Designing a nanobody against ribosomal protein L7/L12 C-terminal domain-containing protein

The target is the ribosomal protein L7/L12 C-terminal domain-containing protein from Burkholderia ubonensis.

Target sequence, possibly one domain of the protein: MRALRRYTDCFNHNRTQIMEKMTSEQRRARILELQTELNRLRAEELIELGTEVDYKLVMSECRELVQKGDRVKAVNHYRLKTGSGLREAYDVMQQFA

Starting nanobody, numbered sequentially like the target: QVQLQESGGGLVQTGGSLRLSCKASGRIFNRLGMAWSRQAPGKQREFVASIGIGGVGTYYSGSVKGRFTVSRDNAKETVYLQMNDLKPEDSAVYYCAAILPGLDSTDLEAVAYWGRGTQVTVSS

The predicted pose of the binder on its target:
Amino acid sequence: MRALRRYTDCFNHNRTQIMEKMTSEQRRARILELQTELNRLRAEELIELGTEVDYKLVMSECRELVQKGDRVKAVNHYRLKTGSGLREAYDVMQQFA
Amino acid sequence: QVQLQESGGGLVQTGGSLRLSCKASGRIFNRLGMAWSRQAPGKQREFVASIGIGGVGTYYSGSVKGRFTVSRDNAKETVYLQMNDLKPEDSAVYYCAAILPGLDSTDLEAVAYWGRGTQVTVSS
Repeated sequence: MRALRRYTDCFNHNRTQIMEKMTSEQRRARILELQTELNRLRAEELIELGTEVDYKLVMSECRELVQKGDRVKAVNHYRLKTGSGLREAYDVMQQFA
Repeated sequence: QVQLQESGGGLVQTGGSLRLSCKASGRIFNRLGMAWSRQAPGKQREFVASIGIGGVGTYYSGSVKGRFTVSRDNAKETVYLQMNDLKPEDSAVYYCAAILPGLDSTDLEAVAYWGRGTQVTVSS
């Protein structure tokens, strides 16, 4: 690691020039690429943890909770079992009358 | 290795129909949501339709709602996009996407895997 004062001056100059080579559109595209790679790695972790989700069973359990008036529990149960986001879980539970 | 392969694109007249398919390789199909996006020349990629892991939750962009239907066949590890009443504005490269659980399937930032794309061209 370079000396602190030289490090600061030299390092900032190089970083500024590199950052100024990217347009806003190029930066947004690069962020999206990195986000996709992060999502891929997280998906691989989920697959390696090896739990198959029995969606028919989960839906049956959630339907029973909704029928008992426990819609909040049904949403949370679906999220816990499937890993789904709140919006998807909420919408799925609304399909039960 | 996870790969998504689209098929079914082509040239069709205004008012026509096409059915796109996306076959997933690997063991992830039943663990991820699936989506379709599209990109016209000079435009940004945009969400078209998505379907949840269990096949129940479907979402559509306003521009395609009522004309397009997304579905999935878990036994064949395939997701479909039935496109009816096609318009010139629907001309684009259509991409299949697999969606990380817990994220919004209508958001491009939720995509874990992209397909290679298939061209759809709707003539006047």

All structures and binding effects here are computed, so however believable they look, they remain unmeasured predictions.

Round 1. What happens when the binder takes I53→V in CDR2 together with P101→Q in CDR3? Result: The pair ranks worse than the starting design. Originally, I53 rests against target Y55, and P101 against target L46 and G83. The variant cannot be placed reliably on the target, so its contacts are unknown. Valine offers less hydrophobic surface, and glutamine replaces a rigid ring with a flexible polar chain; either could be responsible. The starting sequence remains the working design.

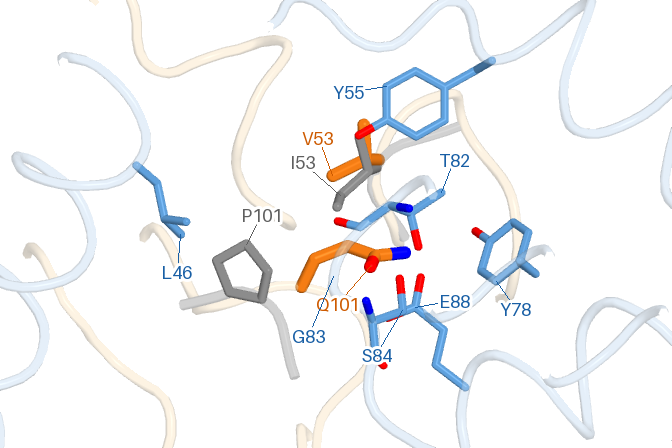
I53→V and P101→Q overlaid on the earlier design's pose near target L46, Y55 and G83, with old side chains gray, new ones orange and target residues blue. Here and below, any dashes link polar atoms that lie close in one sampled model; the text follows the consensus of the predictions, so the two can differ.

Round 2. How does G33→A in the binder's CDR1 fare? Result: Predicted binding is about the same. Neither glycine nor alanine keeps a consistent contact with the target, which may be why the added methyl group matters little. Elsewhere, binder Y59 gains a hydrogen bond to the backbone of target R87, with no evident benefit. The working design keeps G33.

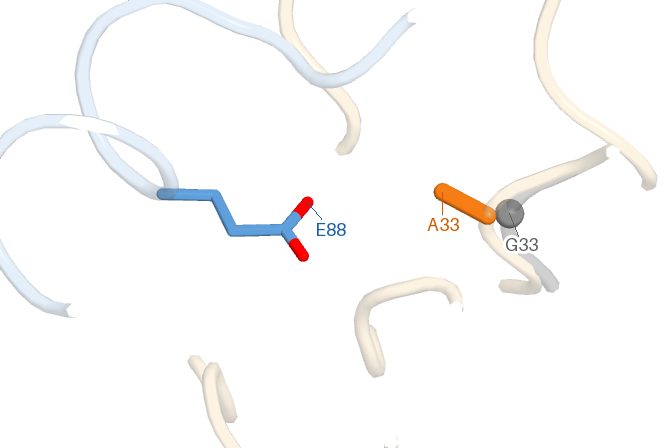
G33→A in the binder, shown with target E88.

Round 3. What does A110→S do in the binder's CDR3? Result: The substitution is predicted to be tolerated, with no real gain. Alanine only grazes target N39, and serine does likewise, its hydroxyl finding no hydrogen-bond partner on the target. Binder I53 picks up packing against target T82, but A110 stays.

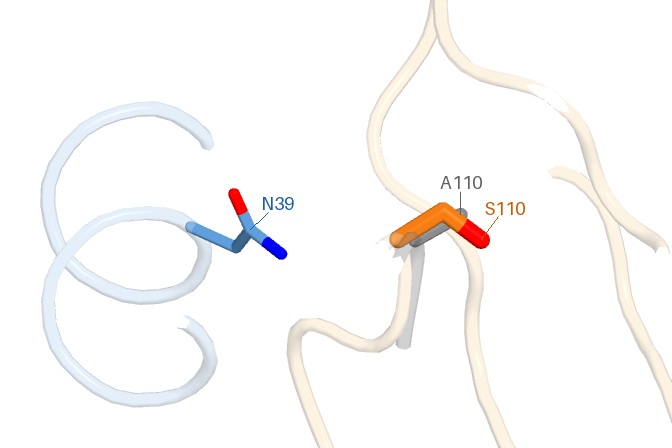
A110→S in the binder, beside target N39.

Round 4. How does the calculation treat L108→I combined with Y113→R, both in CDR3? Result: It disfavors the pair. In the working design, binder L108 just brushes target L32, while Y113 lies against the helix carrying target R40 and A43. The variant yields no dependable bound arrangement. Trading an aromatic ring for a positive charge beside target R40 could be costly, but the two substitutions are not separated here. Both are dropped.

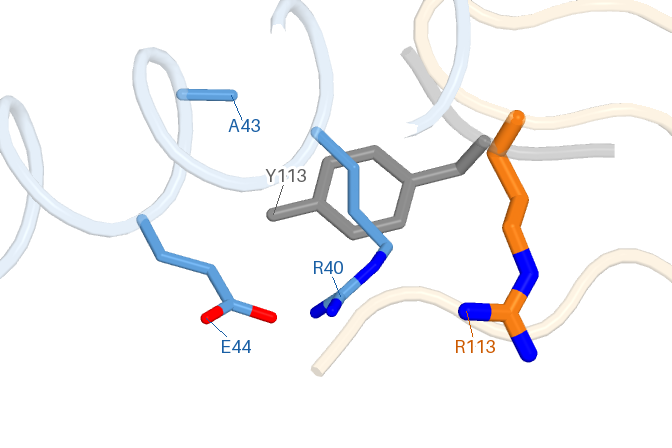
Y113→R, one of the two substitutions, with target R40, A43 and E44.

Round 5. What follows from V56→F in the binder's CDR2? Result: The variant ranks about level with the working design. Valine packs against target M59 and Q95; phenylalanine keeps M59 but exchanges Q95 for V92. Binder R31 also comes to rest on target G50. The site seems to accept either hydrophobic side chain without rewarding the extra bulk, and V56 is retained.

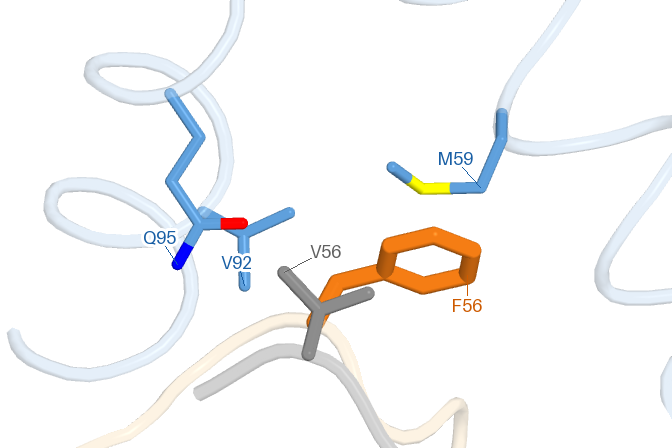
V56→F in the binder, among target M59, V92 and Q95.

Round 6. What is the effect of A112→I in the binder's CDR3? Result: The substitution is predicted to be severely damaging. Alanine sits against target N39, whereas with isoleucine the model finds no trustworthy way to seat the binder. Neighboring binder V111 hydrogen-bonds to N39 through its backbone, so this stretch runs close to the target helix and probably has no room for a large, branched side chain. A112 stays.

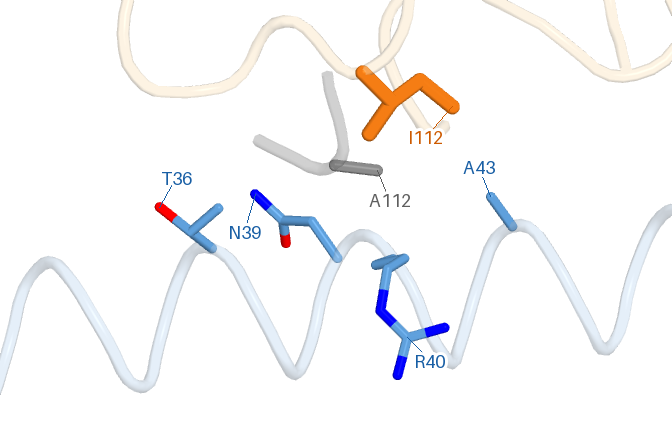
A112→I in the binder, with target T36, N39, R40 and A43.

Round 7. How does T106→D in the binder's CDR3 affect the prediction? Result: The ranking is essentially unchanged. Threonine makes only glancing contact with target R87, while aspartate forms a salt bridge with it. Binder Y59 also gains packing on target E88, and binder D104 a hydrogen bond to the R87 backbone. Because D104 already pairs with that arginine, another acid may add little. The substitution is not kept.

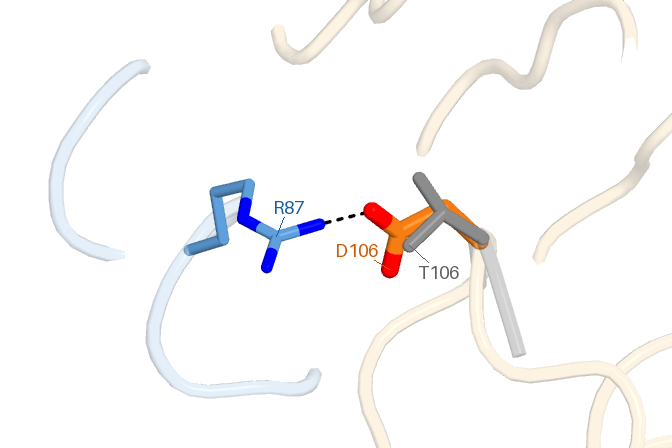
T106→D in the binder, next to target R87.

Round 8. What comes of L100→M in the binder's CDR3? Result: The calculation has no clear preference. Leucine and methionine both nestle against target N39, R42 and A43. Methionine is similarly hydrophobic and is long and flexible, which likely lets it cover the same stretch of helix. The working design keeps L100.

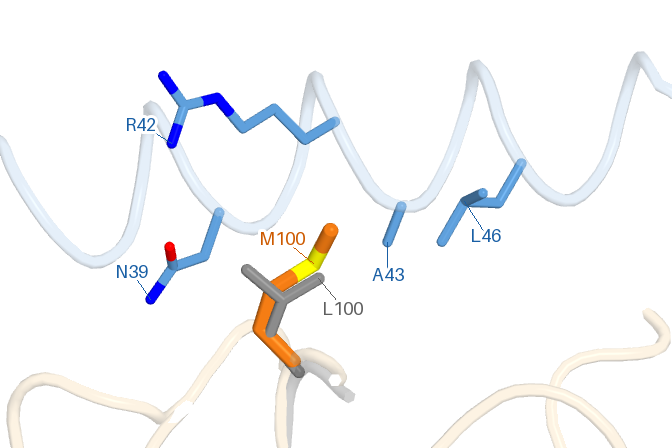
L100→M in the binder, facing target N39, R42, A43 and L46.

Round 9. Where does N30→R in CDR1 leave the binder? Result: It comes out ahead in the prediction. Asparagine scarcely reaches target Y55, but arginine packs against E52, in a target loop, and forms a salt bridge with it. Target E44 also gains a salt bridge from binder R27 and a hydrogen bond from binder Y113. A long, positive side chain appears to suit this acidic region, though the contacts gained elsewhere may contribute. N30→R enters the working design.

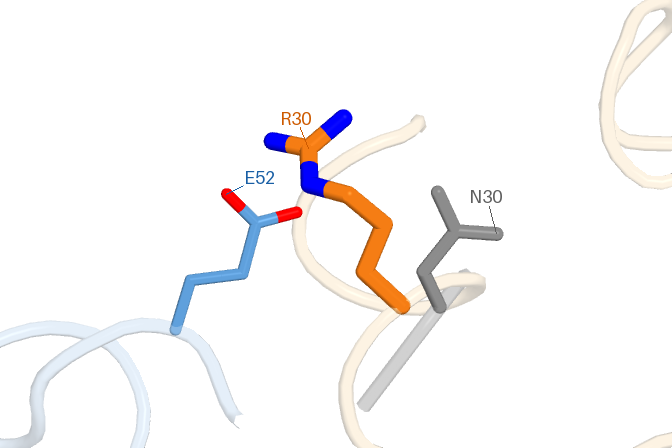
N30→R in the binder, with target E52.

Round 10. What does G52→N in the binder's CDR2 do to the working design? Result: Predicted binding is little changed. Glycine is only marginally in contact with target E88, while asparagine packs against it and makes a hydrogen bond. An amide is a reasonable partner for a carboxylate, yet the new contacts bring no net advantage in this sequence, and they do not reveal why. G52 remains.

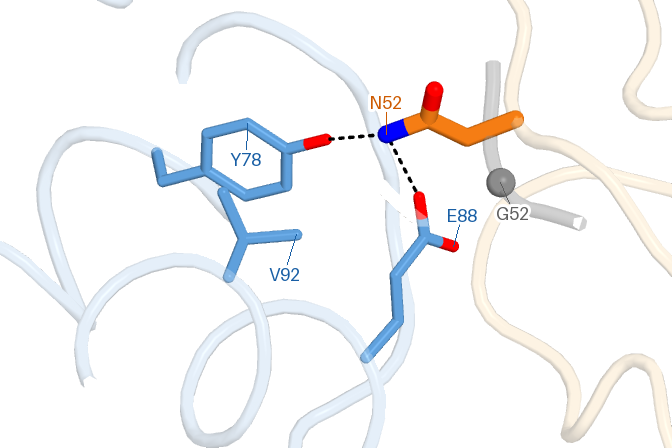
G52→N in the binder, with target Y78, E88 and V92.

Round 11. How does the binder respond to L100→V in CDR3? Result: Predicted binding is weaker. Valine still touches target N39 but loses leucine's contacts with target R42 and A43. Since methionine preserves those contacts and is tolerated, the likely requirement is reach: a hydrophobic side chain here must be long enough to span the patch. Leucine is retained.

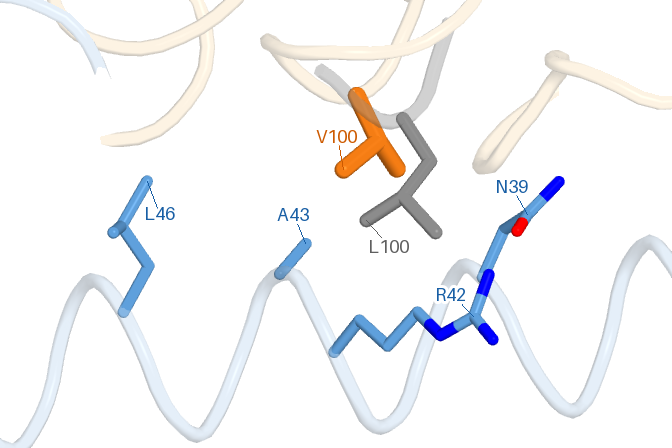
L100→V in the binder, facing target N39, R42, A43 and L46.

Round 12. What happens with G57→V in the binder's CDR2? Result: The calculation favors it. Glycine merely skims target Q95, whereas valine settles against target D91 and V92, plausibly filling space along that helix with nonpolar surface. The gain comes despite losses in CDR1: binder R27 gives up its salt bridge to target E44, R30 its packing on target E52, and R31 its packing on target I47. G57→V joins N30→R in the working design.

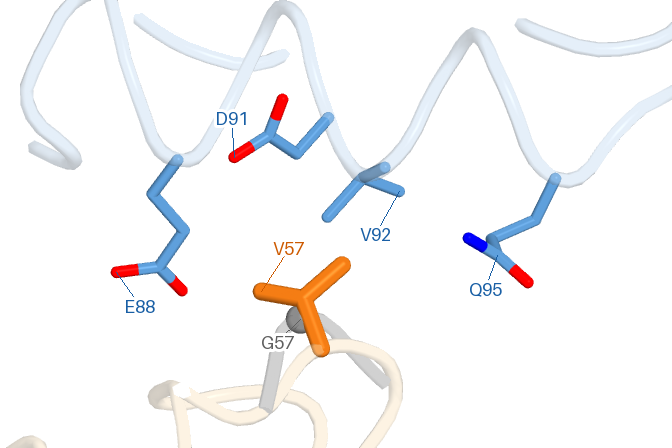
G57→V in the binder, with target E88, D91, V92 and Q95.

Round 13. How does Y59→S in the binder's CDR2 compare? Result: It ranks far worse. Tyrosine lies against target R87 and D91 and hydrogen-bonds to D91. Serine holds no lasting contact with the target, and binder V57 loses its packing on D91 as well. Both residues carry a hydroxyl, so the ring probably matters, supplying packing surface and holding the hydroxyl within reach of the aspartate. Y59 stays.

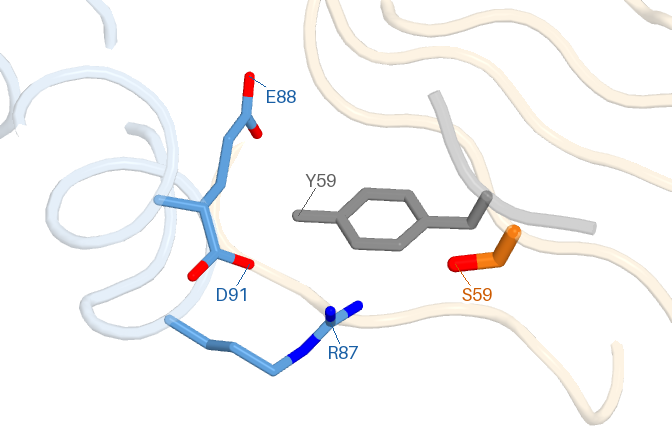
Y59→S in the binder, with target R87, E88 and D91.

Round 14. What does the calculation make of Y113→W in the binder's CDR3? Result: Tryptophan is predicted to be tolerated, ranking about the same as tyrosine. It preserves the packing on target R40 and A43 and extends to E44. Elsewhere, binder I53 gains contact with target S84, while binder R31 loses a hydrogen bond to the target T51 backbone and binder P101 loses its packing on target G83. Either aromatic ring seems to serve, and Y113 is kept.

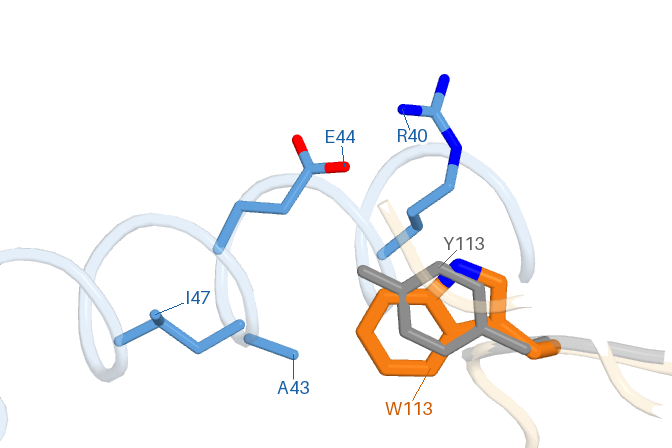
Y113→W in the binder, with target R40, A43, E44 and I47.

Round 15. What happens when L103→I and Y113→Q are made together in CDR3? Result: The variant comes out behind in the prediction. At binder position 103, leucine and isoleucine alike only graze target N39. Glutamine at 113 loses the packing on target R40 and A43, leaving a faint touch on R40, although binder I53 gains target S84. Together with rounds 4 and 14, this suggests a preference for an aromatic ring at 113, but neither nonaromatic replacement is tested alone. Both substitutions are discarded.

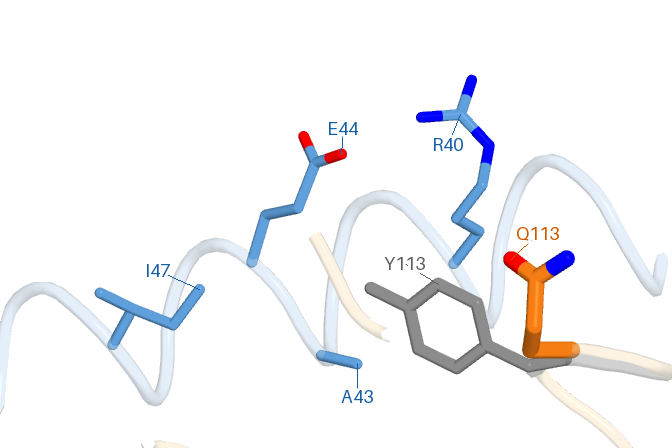
Y113→Q, one of the two substitutions, with target R40, A43, E44 and I47.

Round 16. How does G52→N in CDR2 fare with V57 now in the binder? Result: Predicted binding is stronger. As in round 10, asparagine replaces a marginal contact with packing and a hydrogen bond to target E88. Binder R27 regains its salt bridge to target E44 and packs on I47, and binder R30 again packs on target E52. Binder I53 loses a backbone hydrogen bond to E88, and binder P101 its packing on target G83. Only V57 distinguishes this sequence from that of round 10, so the benefit appears to depend on the surrounding loop. G52→N is carried forward.

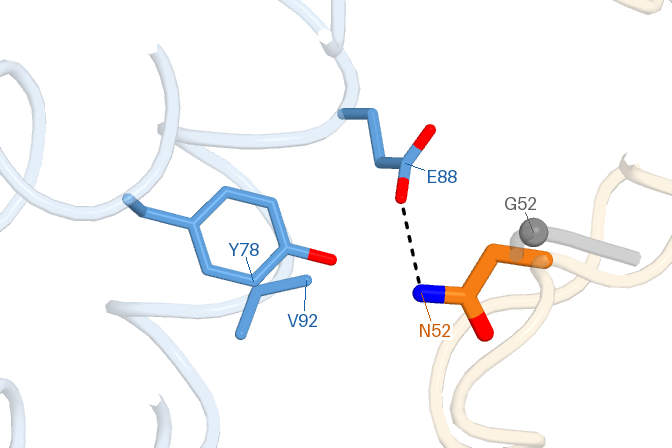
G52→N in the binder carrying V57, with target Y78, E88 and V92.

Round 17. What is the effect of S105→L in the binder's CDR3? Result: The variant is neither favored nor disfavored by the calculation. Serine has no persistent target contact, while leucine leans on target E88, and binder T106 gains a hydrogen bond to target R87. Meanwhile, binder R30 and R31 lose their packing on target E52 and L46, respectively. Gains and losses may cancel, and a charged glutamate is a modest partner for leucine. S105 remains.

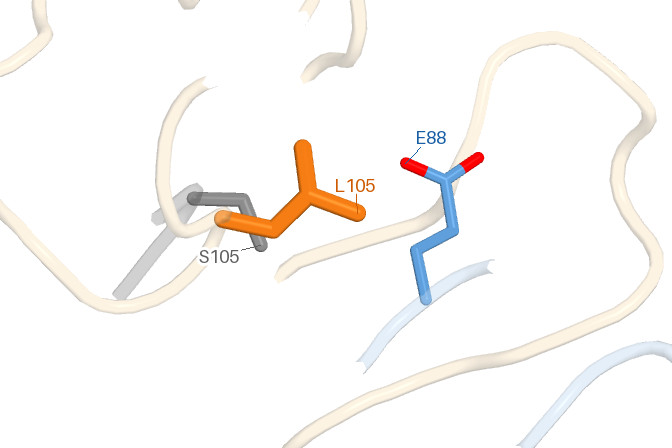
S105→L in the binder, beside target E88.

Round 18. How does G102→S in the binder's CDR3 turn out? Result: It ranks about the same. Glycine makes a backbone-to-backbone hydrogen bond with G83 in a target loop; serine loses it and only brushes G83, S84 and G85. However, binder P101 now makes a backbone-to-backbone bond with target G85, and binder N52 and T106 hydrogen-bond to target Y78 and R87, respectively. These alternatives may make up for the loss. The working design keeps G102.

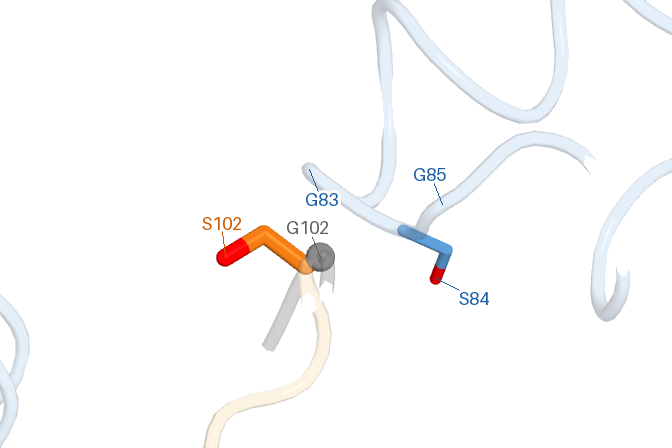
G102→S in the binder, along target G83, S84 and G85.

Round 19. What follows from G54→P in CDR2 together with E109→L in CDR3? Result: The pair is predicted to be advantageous. Proline packs against target Y55, which glycine hardly reaches, and may also stiffen the loop. Leucine keeps glutamate's packing on target L32 and its backbone hydrogen bond to target N39, while adding contact with Q35; a nonpolar side chain plausibly suits the neighboring leucine. Binder R31 gains a hydrogen bond to the target I47 backbone and loses packing on L46. Neither substitution can be credited alone, and both are kept.

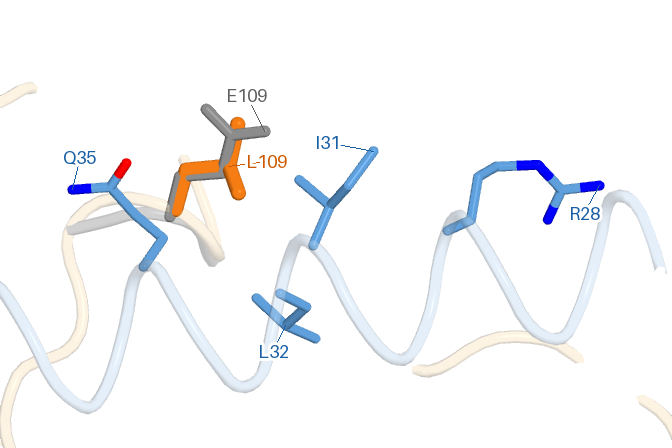
E109→L, one of the two substitutions, with target R28, I31, L32 and Q35.

The best design overall carries N30→R, G52→N, G54→P, G57→V and E109→L. It ranks far better than the starting design, and its interface is predicted with confidence.

Final sequence: QVQLQESGGGLVQTGGSLRLSCKASGRIFRRLGMAWSRQAPGKQREFVASINIPGVVTYYSGSVKGRFTVSRDNAKETVYLQMNDLKPEDSAVYYCAAILPGLDSTDLLAVAYWGRGTQVTVSS

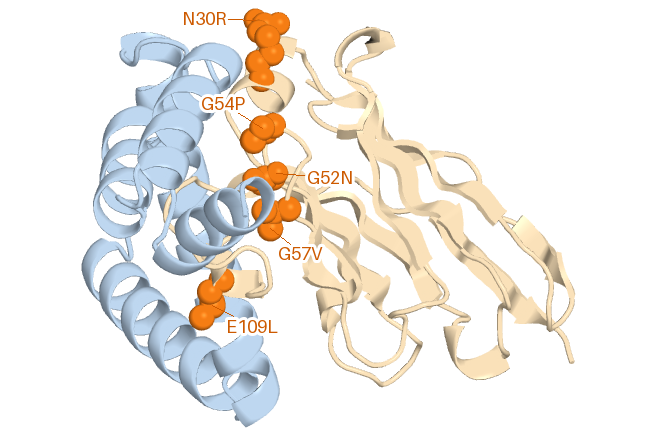
The whole final complex, with the target pale blue, the binder pale orange and the side chains that differ from the start as orange spheres.

What does this target want from a binder? Along the target helix bearing N39, R40, R42 and A43, the predictions favor close CDR3 packing: leucine or methionine at binder position 100, a small alanine at 112, and probably an aromatic ring at 113. The backbone at binder positions 109 and 111 hydrogen-bonds to target N39, while binder D104 pairs with target R87.

In CDR2, the predictions favor tyrosine at 59 against target R87 and D91, valine at 57 against target D91 and V92, and, with that valine present, asparagine at 52 to meet target E88. Position 56 accepts valine or phenylalanine beside target M59. Binder I53 and P54 cover target Y55, with P54 supported only in combination with L109, which lies against target L32 and Q35.

In CDR1, the predictions favor arginine at 30 opposite target E52. It is flanked in the model by binder R27, paired with target E44, and binder R31, which hydrogen-bonds to the backbone of target L46, I47 and G50; neither is varied here.

The predictions argue most strongly against adding bulk at binder position 112 or stripping the ring from 59. They also disfavor shortening 100 to valine, combining I53→V with P101→Q, and both pairs that remove the ring from 113. Extra contacts at 105 and 106 bring no predicted gain, so a new contact alone is not reason enough to keep a substitution.